# Fitting a helical minibinder to RsfS

The site on ribosomal silencing factor RsfS, from Bacillota, mixes exposed aromatic and aliphatic side chains with charged ones. A binder has to cover the greasy parts without leaving buried polar groups unpaired. Here a 74-residue minibinder is mutated in steps, each compared with the baseline, the best design so far. All structures and binding effects are computed predictions, not laboratory measurements.

Target sequence: MLLSPQAMVNIAVLAAEEKKSWDVTVLDIRKITVIADYFIICSGRSKTQVQAIAENILEKMEREGVTAQRREGFREGEWVLLDFGDVVVHIFQDAVRQFYNLERLWGDAPVVGVPVNI

Starting binder: SKELEAAARRSFAIVANIAREILKKAPPEHKSAAAYLIRLHIRALKEFAKKVENPEELLKAIKEIEESYRRKLQ

Backbone model:
Amino acid sequence: MLLSPQAMVNIAVLAAEEKKSWDVTVLDIRKITVIADYFIICSGRSKTQVQAIAENILEKMEREGVTAQRREGFREGEWVLLDFGDVVVHIFQDAVRQFYNLERLWGDAPVVGVPVNI
Amino acid sequence: SKELEAAARRSFAIVANIAREILKKAPPEHKSAAAYLIRLHIRALKEFAKKVENPEELLKAIKEIEESYRRKLQ
Repeated sequence: MLLSPQAMVNIAVLAAEEKKSWDVTVLDIRKITVIADYFIICSGRSKTQVQAIAENILEKMEREGVTAQRREGFREGEWVLLDFGDVVVHIFQDAVRQFYNLERLWGDAPVVGVPVNI
Repeated sequence: SKELEAAARRSFAIVANIAREILKKAPPEHKSAAAYLIRLHIRALKEFAKKVENPEELLKAIKEIEESYRRKLQ
């Protein structure tokens, strides 16, 4: 892999914002869990938008030579997980995100310099 | 070594919370992402166990989680 985890985060965040994702949150989980360096958690309004966000992230990462090791939930479009190794992206329909509140599991993780609106 | 053990304990606690809070009550359309997240943590914990002095307690705890949620991890 040629890209740093930070560069992957920047690409994924910009790709999500391009498709009008909101509440894009980056968690630095390096000191909290052994599975990855960063989680990205973001929202879409519908199945169609969640899928579009995921496709754009996949496309932009592929242009930089990074292929997802796994994608889960894409067909359903309610909770999509994209595993890029050091970076894992979660794309939720907003109601699903609010219901699970997945961020609380890593609640003490530092939020990385992404100007994410509320 | 103590820092590595602490990180493993947190990862283990996170797996337990995902299993309890999410996978146990998730409808089918959410289970694939939740199950994968659990498998990702389990895989990492198993690899970490290969590097510790006394992995037996950790491996037993991992196996207990796998057995508790086997159906849902499929």

## Step 1: A33F/Y36V/R39A/L40V

On the binder's second helix, Ala33 touches target Trp79, Tyr36 hydrogen-bonds to target Asp83, Arg39 sits near target Arg70, and Leu40 meets target Ile35. Replacing all four is expected to hurt. No reliable bound arrangement emerges, so contacts cannot assign the blame.

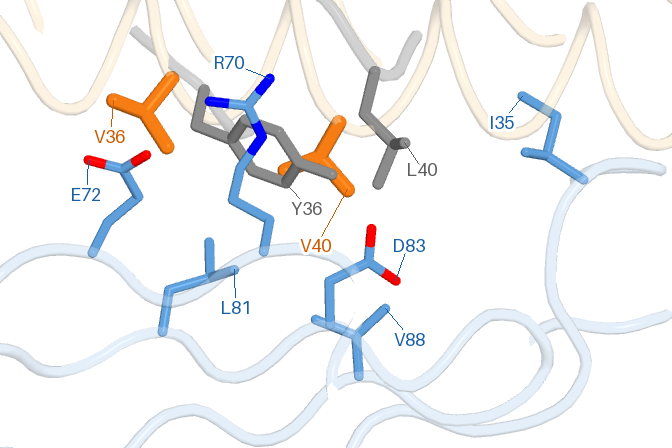
Y36V and L40V near target Ile35, Arg70 and Asp83, with old side chains gray, new ones orange and target residues blue. In every panel, a dashed line is a polar contact in that particular model; the description keeps to bonds found in a majority of the models.

## Step 2: E21D/E29W/S32A/A44V

Binder Glu21 forms a salt bridge with target Arg104, and Glu29 touches target Glu76. Binder Ser32 hydrogen-bonds to the target's Gly73 backbone, while Ala44 meets target Val34 and Ile35. Predicted binding is about level, and the baseline stays. The salt bridge and backbone bond disappear, but the new Trp29 hydrogen-bonds to target Glu78, so gains may offset losses.

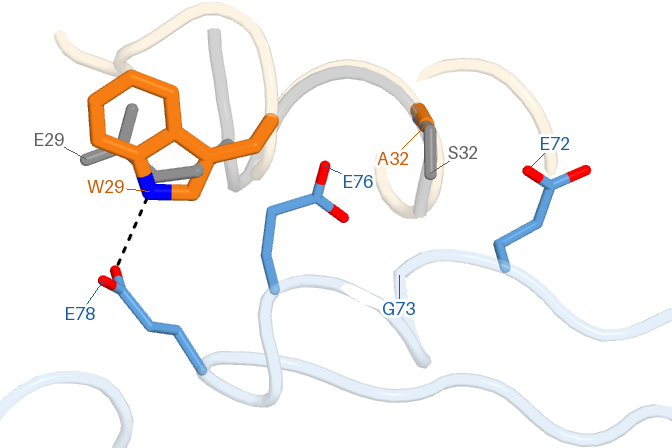
E29W and S32A beside target Glu72, Gly73, Glu76 and Glu78.

## Step 3: I14L/N17R/Y36R/L37F

Binder Ile14 and Asn17 touch target Trp106 and Leu105, respectively. Binder Tyr36 lies across target Arg70, Glu72, Leu81 and Asp83, and Leu37 meets target Leu81 and His90. These mutations are expected to hurt. The new Phe37 reaches target Trp79 and Trp106, but Arg36 keeps only target Glu72. Losing the tyrosine plausibly outweighs the added aromatic contact.

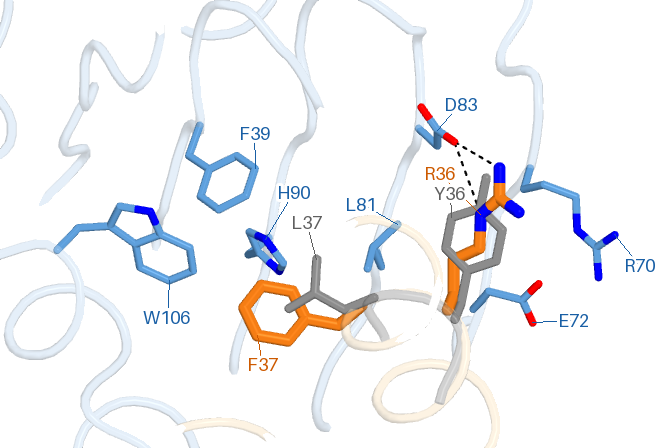
L37F and Y36R among target Glu72, Leu81, Asp83, His90 and Trp106.

## Step 4: S32R

Binder Ser32, early in the second helix, bonds to the backbone of target Gly73. Arginine makes little predicted difference and is not kept. It forms a salt bridge with target Glu72, apparently an even trade of polar interactions.

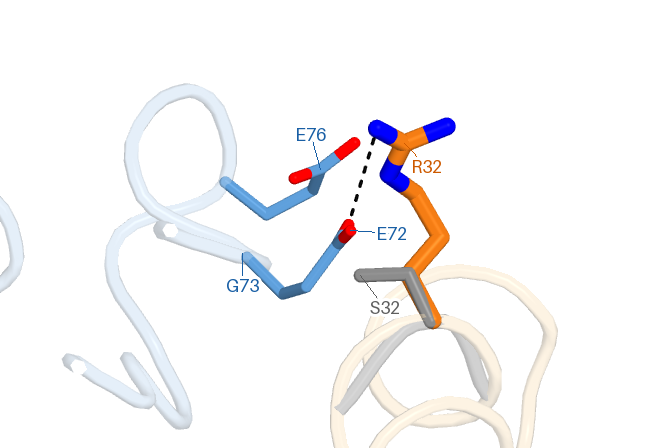
S32R with target Glu72, Gly73 and Glu76.

## Step 5: H41N

Binder His41, in the second helix, hydrogen-bonds to target Thr33 and rests against target Ile35. Asparagine is expected to help, and it enters the baseline. It retains the Ile35 contact but loses the bond. Meanwhile, binder Ile14 gains target Ile32, and binder Glu21 and Ile22 gain target Leu105. The smaller side chain may let the first helix settle against these hydrophobic residues.

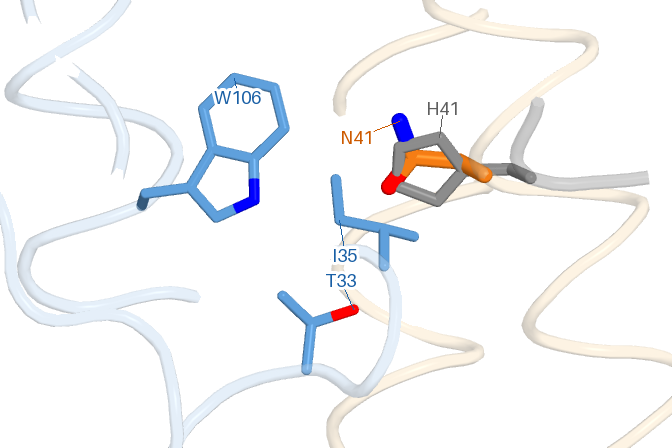
H41N near target Thr33, Ile35 and Trp106.

## Step 6: A34Y

The methyl group of binder Ala34 lies against target Trp79. A tyrosine here is expected to hurt. It still touches Trp79, but binder Ile22 no longer does, suggesting that the large ring displaces a useful neighbor.

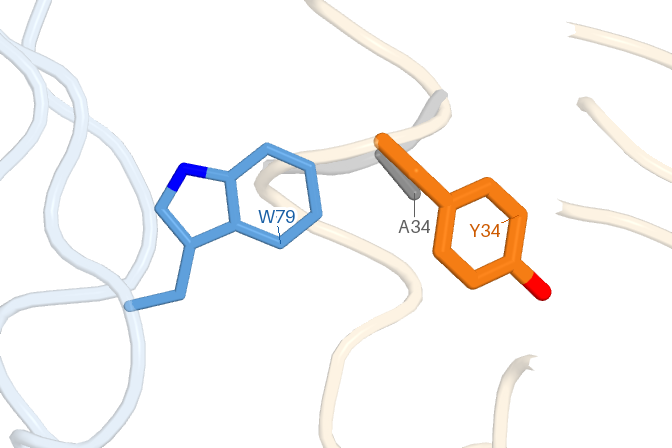
A34Y beside target Trp79.

## Step 7: F12Y/I22N/K25R/A34D

Binder Ile22 nestles among target Trp79, Tyr100, Leu102 and Leu105. Binder Lys25 touches target Phe99, Ala34 touches target Trp79, and Phe12 has no consistent partner. The combination is expected to hurt. Although Arg25 adds a bond to the target's Phe99 backbone, Asn22 only grazes target Tyr100. Putting an amide and a carboxylate against this hydrophobic patch is the likely cost.

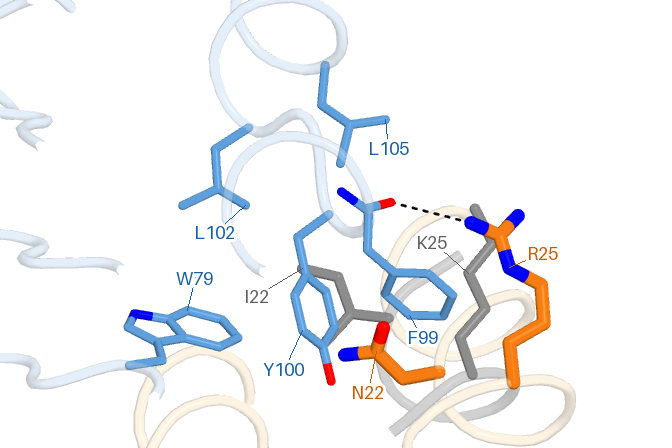
I22N and K25R with target Trp79, Phe99, Tyr100, Leu102 and Leu105.

## Step 8: Y36S

Binder Tyr36 spans target Arg70, Glu72 and Leu81 and hydrogen-bonds to target Asp83. Shortening it to serine is expected to hurt. Of those partners only Glu72 remains. Serine has a hydroxyl too, but this isolated mutation suggests that the ring's reach and surface matter.

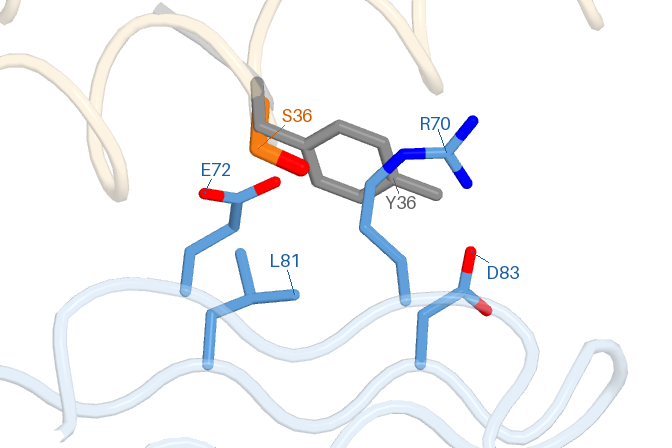
Y36S facing target Arg70, Glu72, Leu81 and Asp83.

## Step 9: R10K/I14S/I22P/K25Q

Along the binder's first helix, Arg10 brushes target Lys31 and Ile32, Ile14 meets target Ile32 and Trp106, Ile22 fills the patch beside target Trp79, and Lys25 touches target Phe99. This set is expected to hurt badly. The binder can no longer be placed with confidence. Two hydrophobic side chains are gone and proline may disrupt the helix, though these effects cannot be separated.

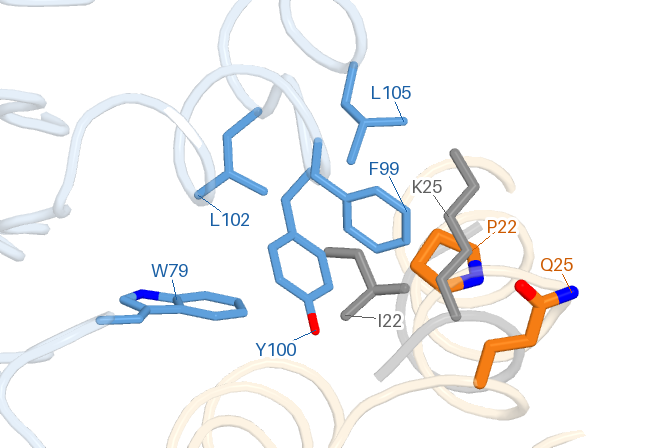
I22P and K25Q near target Trp79, Phe99 and Tyr100.

## Step 10: R9H/N17L/E21S/A61V

Binder Glu21 leans on target Leu105, which binder Asn17 only skims. Binder Arg9 and Ala61 make no lasting target contact. Together the mutations are expected to hurt severely. The new Leu17 reaches target Leu105, but Ser21 loses contact, and binder Ile14 and Leu37 leave target Ile32 and Leu81. These modest shifts do not readily explain so large a drop.

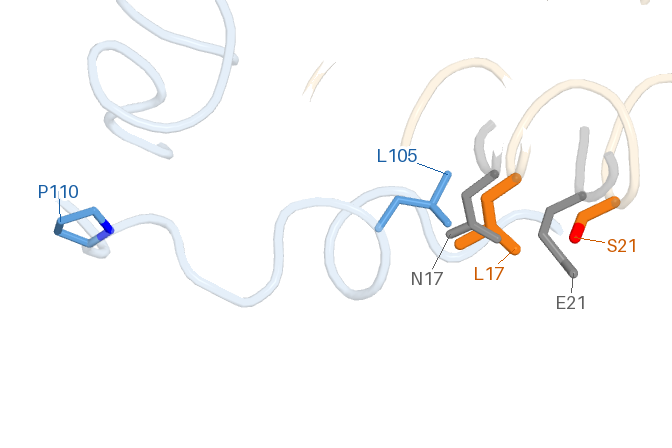
N17L and E21S with target Leu105 and Pro110.

## Step 11: A33P

Binder Ala33 touches target Trp79 from near the start of the second helix. Proline is expected to help and joins H41N in the baseline. Its ring contacts target Glu72, Trp79 and Leu81, while binder Ser32 gains a hydrogen bond to that glutamate. A helix's first turn accommodates proline well, so it probably adds compact surface without disturbing the fold.

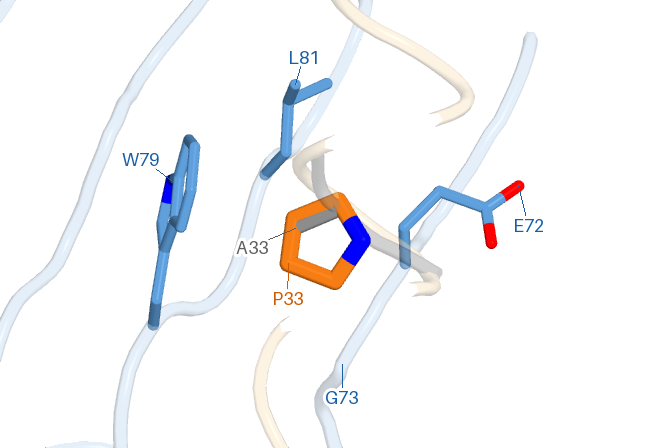
A33P among target Glu72, Gly73, Trp79 and Leu81.

## Step 12: I22Y

Binder Ile22 still contacts target Trp79, Tyr100, Leu102 and Leu105. Swapping in tyrosine is expected to hurt greatly. The new residue touches Tyr100 and bonds to its backbone but loses the other partners. A long, flat ring seems to fit this patch less well than a branched aliphatic chain.

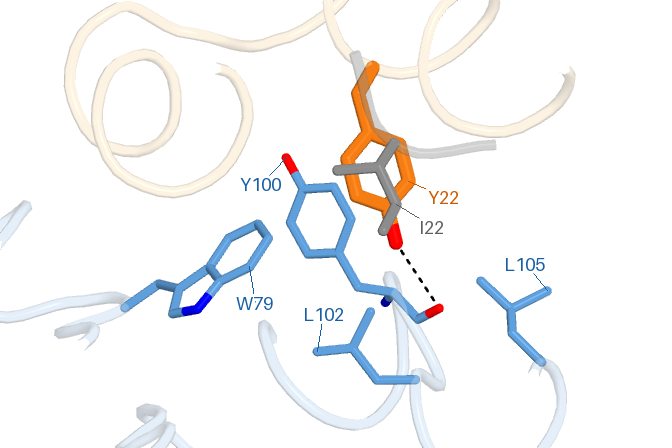
I22Y with target Trp79, Tyr100, Leu102 and Leu105.

## Step 13: R10W/H30M/S32I/Y36N

Binder Arg10 touches target Ile32. The others make hydrogen bonds: loop residue His30 to target Glu78 and Tyr100, Ser32 to target Glu72, and Tyr36 to target Asp83. Changing them together is expected to hurt sharply. No dependable complex is predicted, perhaps because so many polar anchors change at once.

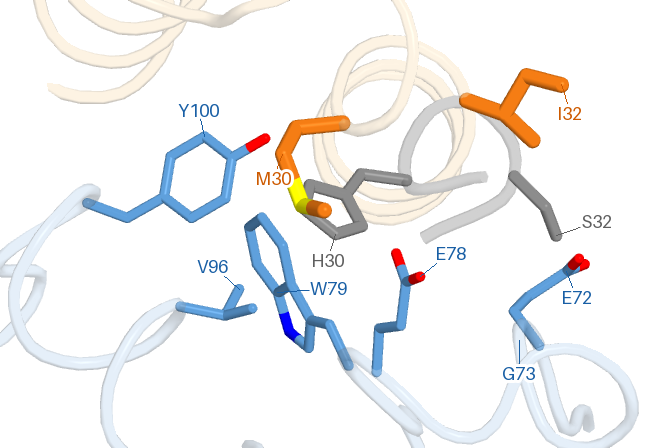
H30M and S32I near target Glu72, Glu78, Trp79 and Tyr100.

## Step 14: I18V/L37A/F48H/Q74L

Binder Ile18 touches target Trp106, Leu37 meets target Trp79, His90 and Trp106, and Phe48 rests on target Val34. The binder's terminal Gln74 has no regular partner. This group is expected to help substantially, and all four mutations carry forward.

Now Val18 contacts target Leu105 and Trp106, Ala37 keeps target Trp79, and His48 hydrogen-bonds to target Thr33. Binder Ser11 and Ile14 gain target Ile32, and binder Val15 gains target Trp106, although binder Ile22 retains only target Trp79. Smaller side chains may let the helices reseat, but no single mutation can take the credit.

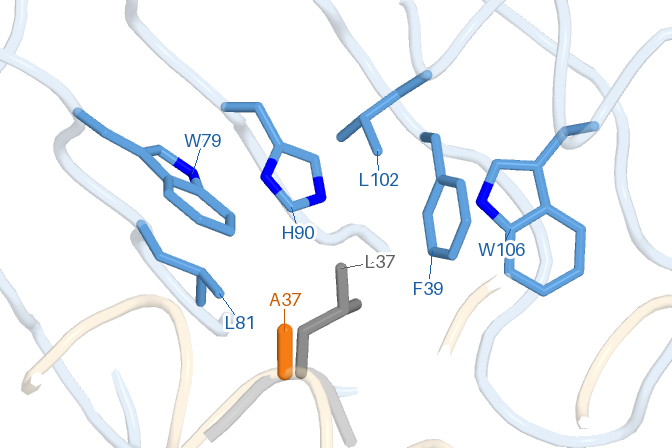
L37A among target Trp79, Leu81, His90 and Trp106.

## Step 15: N17H

Binder Asn17, on the first helix, makes only glancing contact with target Leu105. With histidine, predicted binding is essentially unchanged, so the baseline stands. The contact remains faint, as might be expected at the rim of an interface.

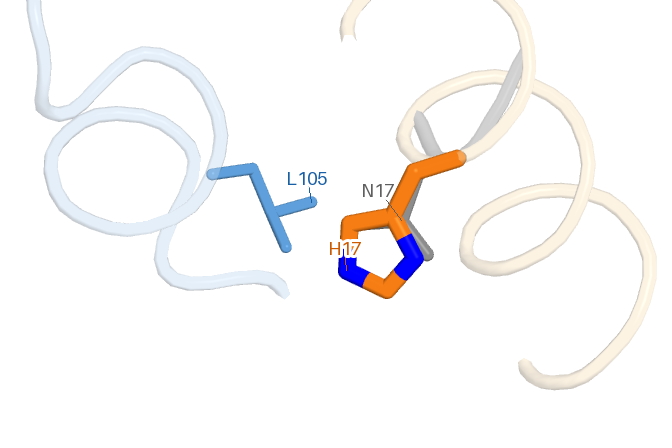
N17H beside target Leu105.

## Step 16: I22T/Y36E/L40Q/A44L

Binder Ile22 touches target Trp79, Tyr36 bonds to target Asp83, and binder Leu40 and Ala44 cover target Ile35. These replacements are expected to hurt considerably. The prediction settles on no trustworthy placement. Lost hydrophobic cover and a new carboxylate near target Glu72 and Asp83 are plausible causes.

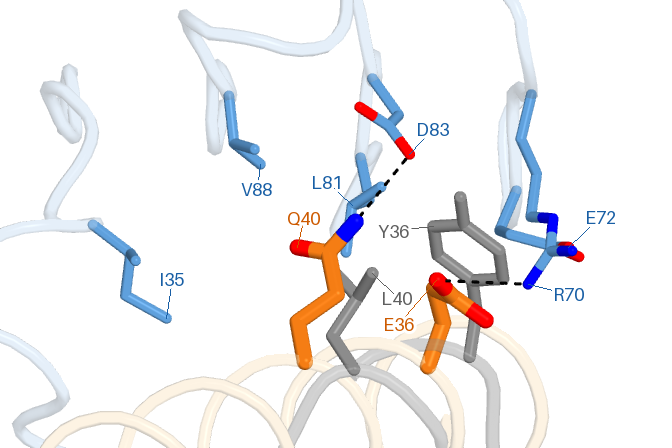
Y36E and L40Q near target Ile35, Arg70, Glu72 and Asp83.

## The resulting design: I18V/A33P/L37A/H41N/F48H/Q74L

The best design is the baseline set in step 14. It is predicted to bind far better than the starting binder, with a confidently modelled interface.

Final binder: SKELEAAARRSFAIVANVAREILKKAPPEHKSPAAYAIRLNIRALKEHAKKVENPEELLKAIKEIEESYRRKLL

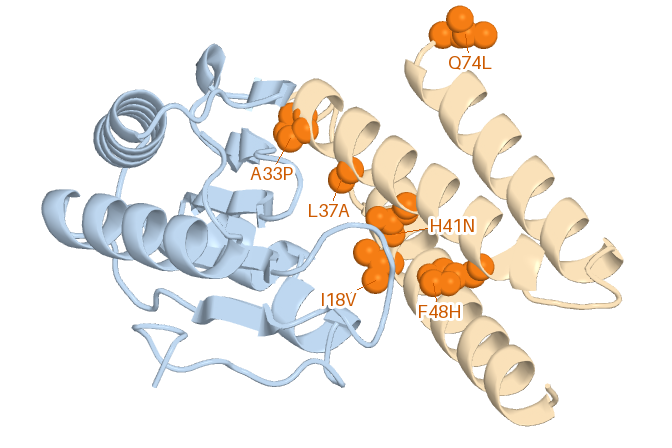
The final complex, with the target pale blue, the binder pale orange and side chains that differ from the start as orange spheres.

## What RsfS wants from a binder

The predictions favor compact nonpolar side chains against the target's tryptophans. Binder Ile14, Val15 and Val18 cover target Trp106, while binder Ile22, Pro33, Ala34 and Ala37 surround target Trp79. Binder Leu40 and Ala44 extend this surface to target Ile35, and asparagine is preferred to histidine at binder position 41.

Among the polar contacts, binder Tyr36 has the clearest support: it bonds to target Asp83, and every variant lacking it fares worse. Binder His30 bonds to target Glu78 and Tyr100, and binder His48 to target Thr33, though neither is tested alone. Binder positions 17 and 32 tolerate some variation.

The predictions disfavor tyrosine at binder positions 22 and 34. Grouped mutations also caution against polar residues there, and against proline within the first helix. An added hydrogen bond appears to be poor compensation for a lost hydrophobic fit.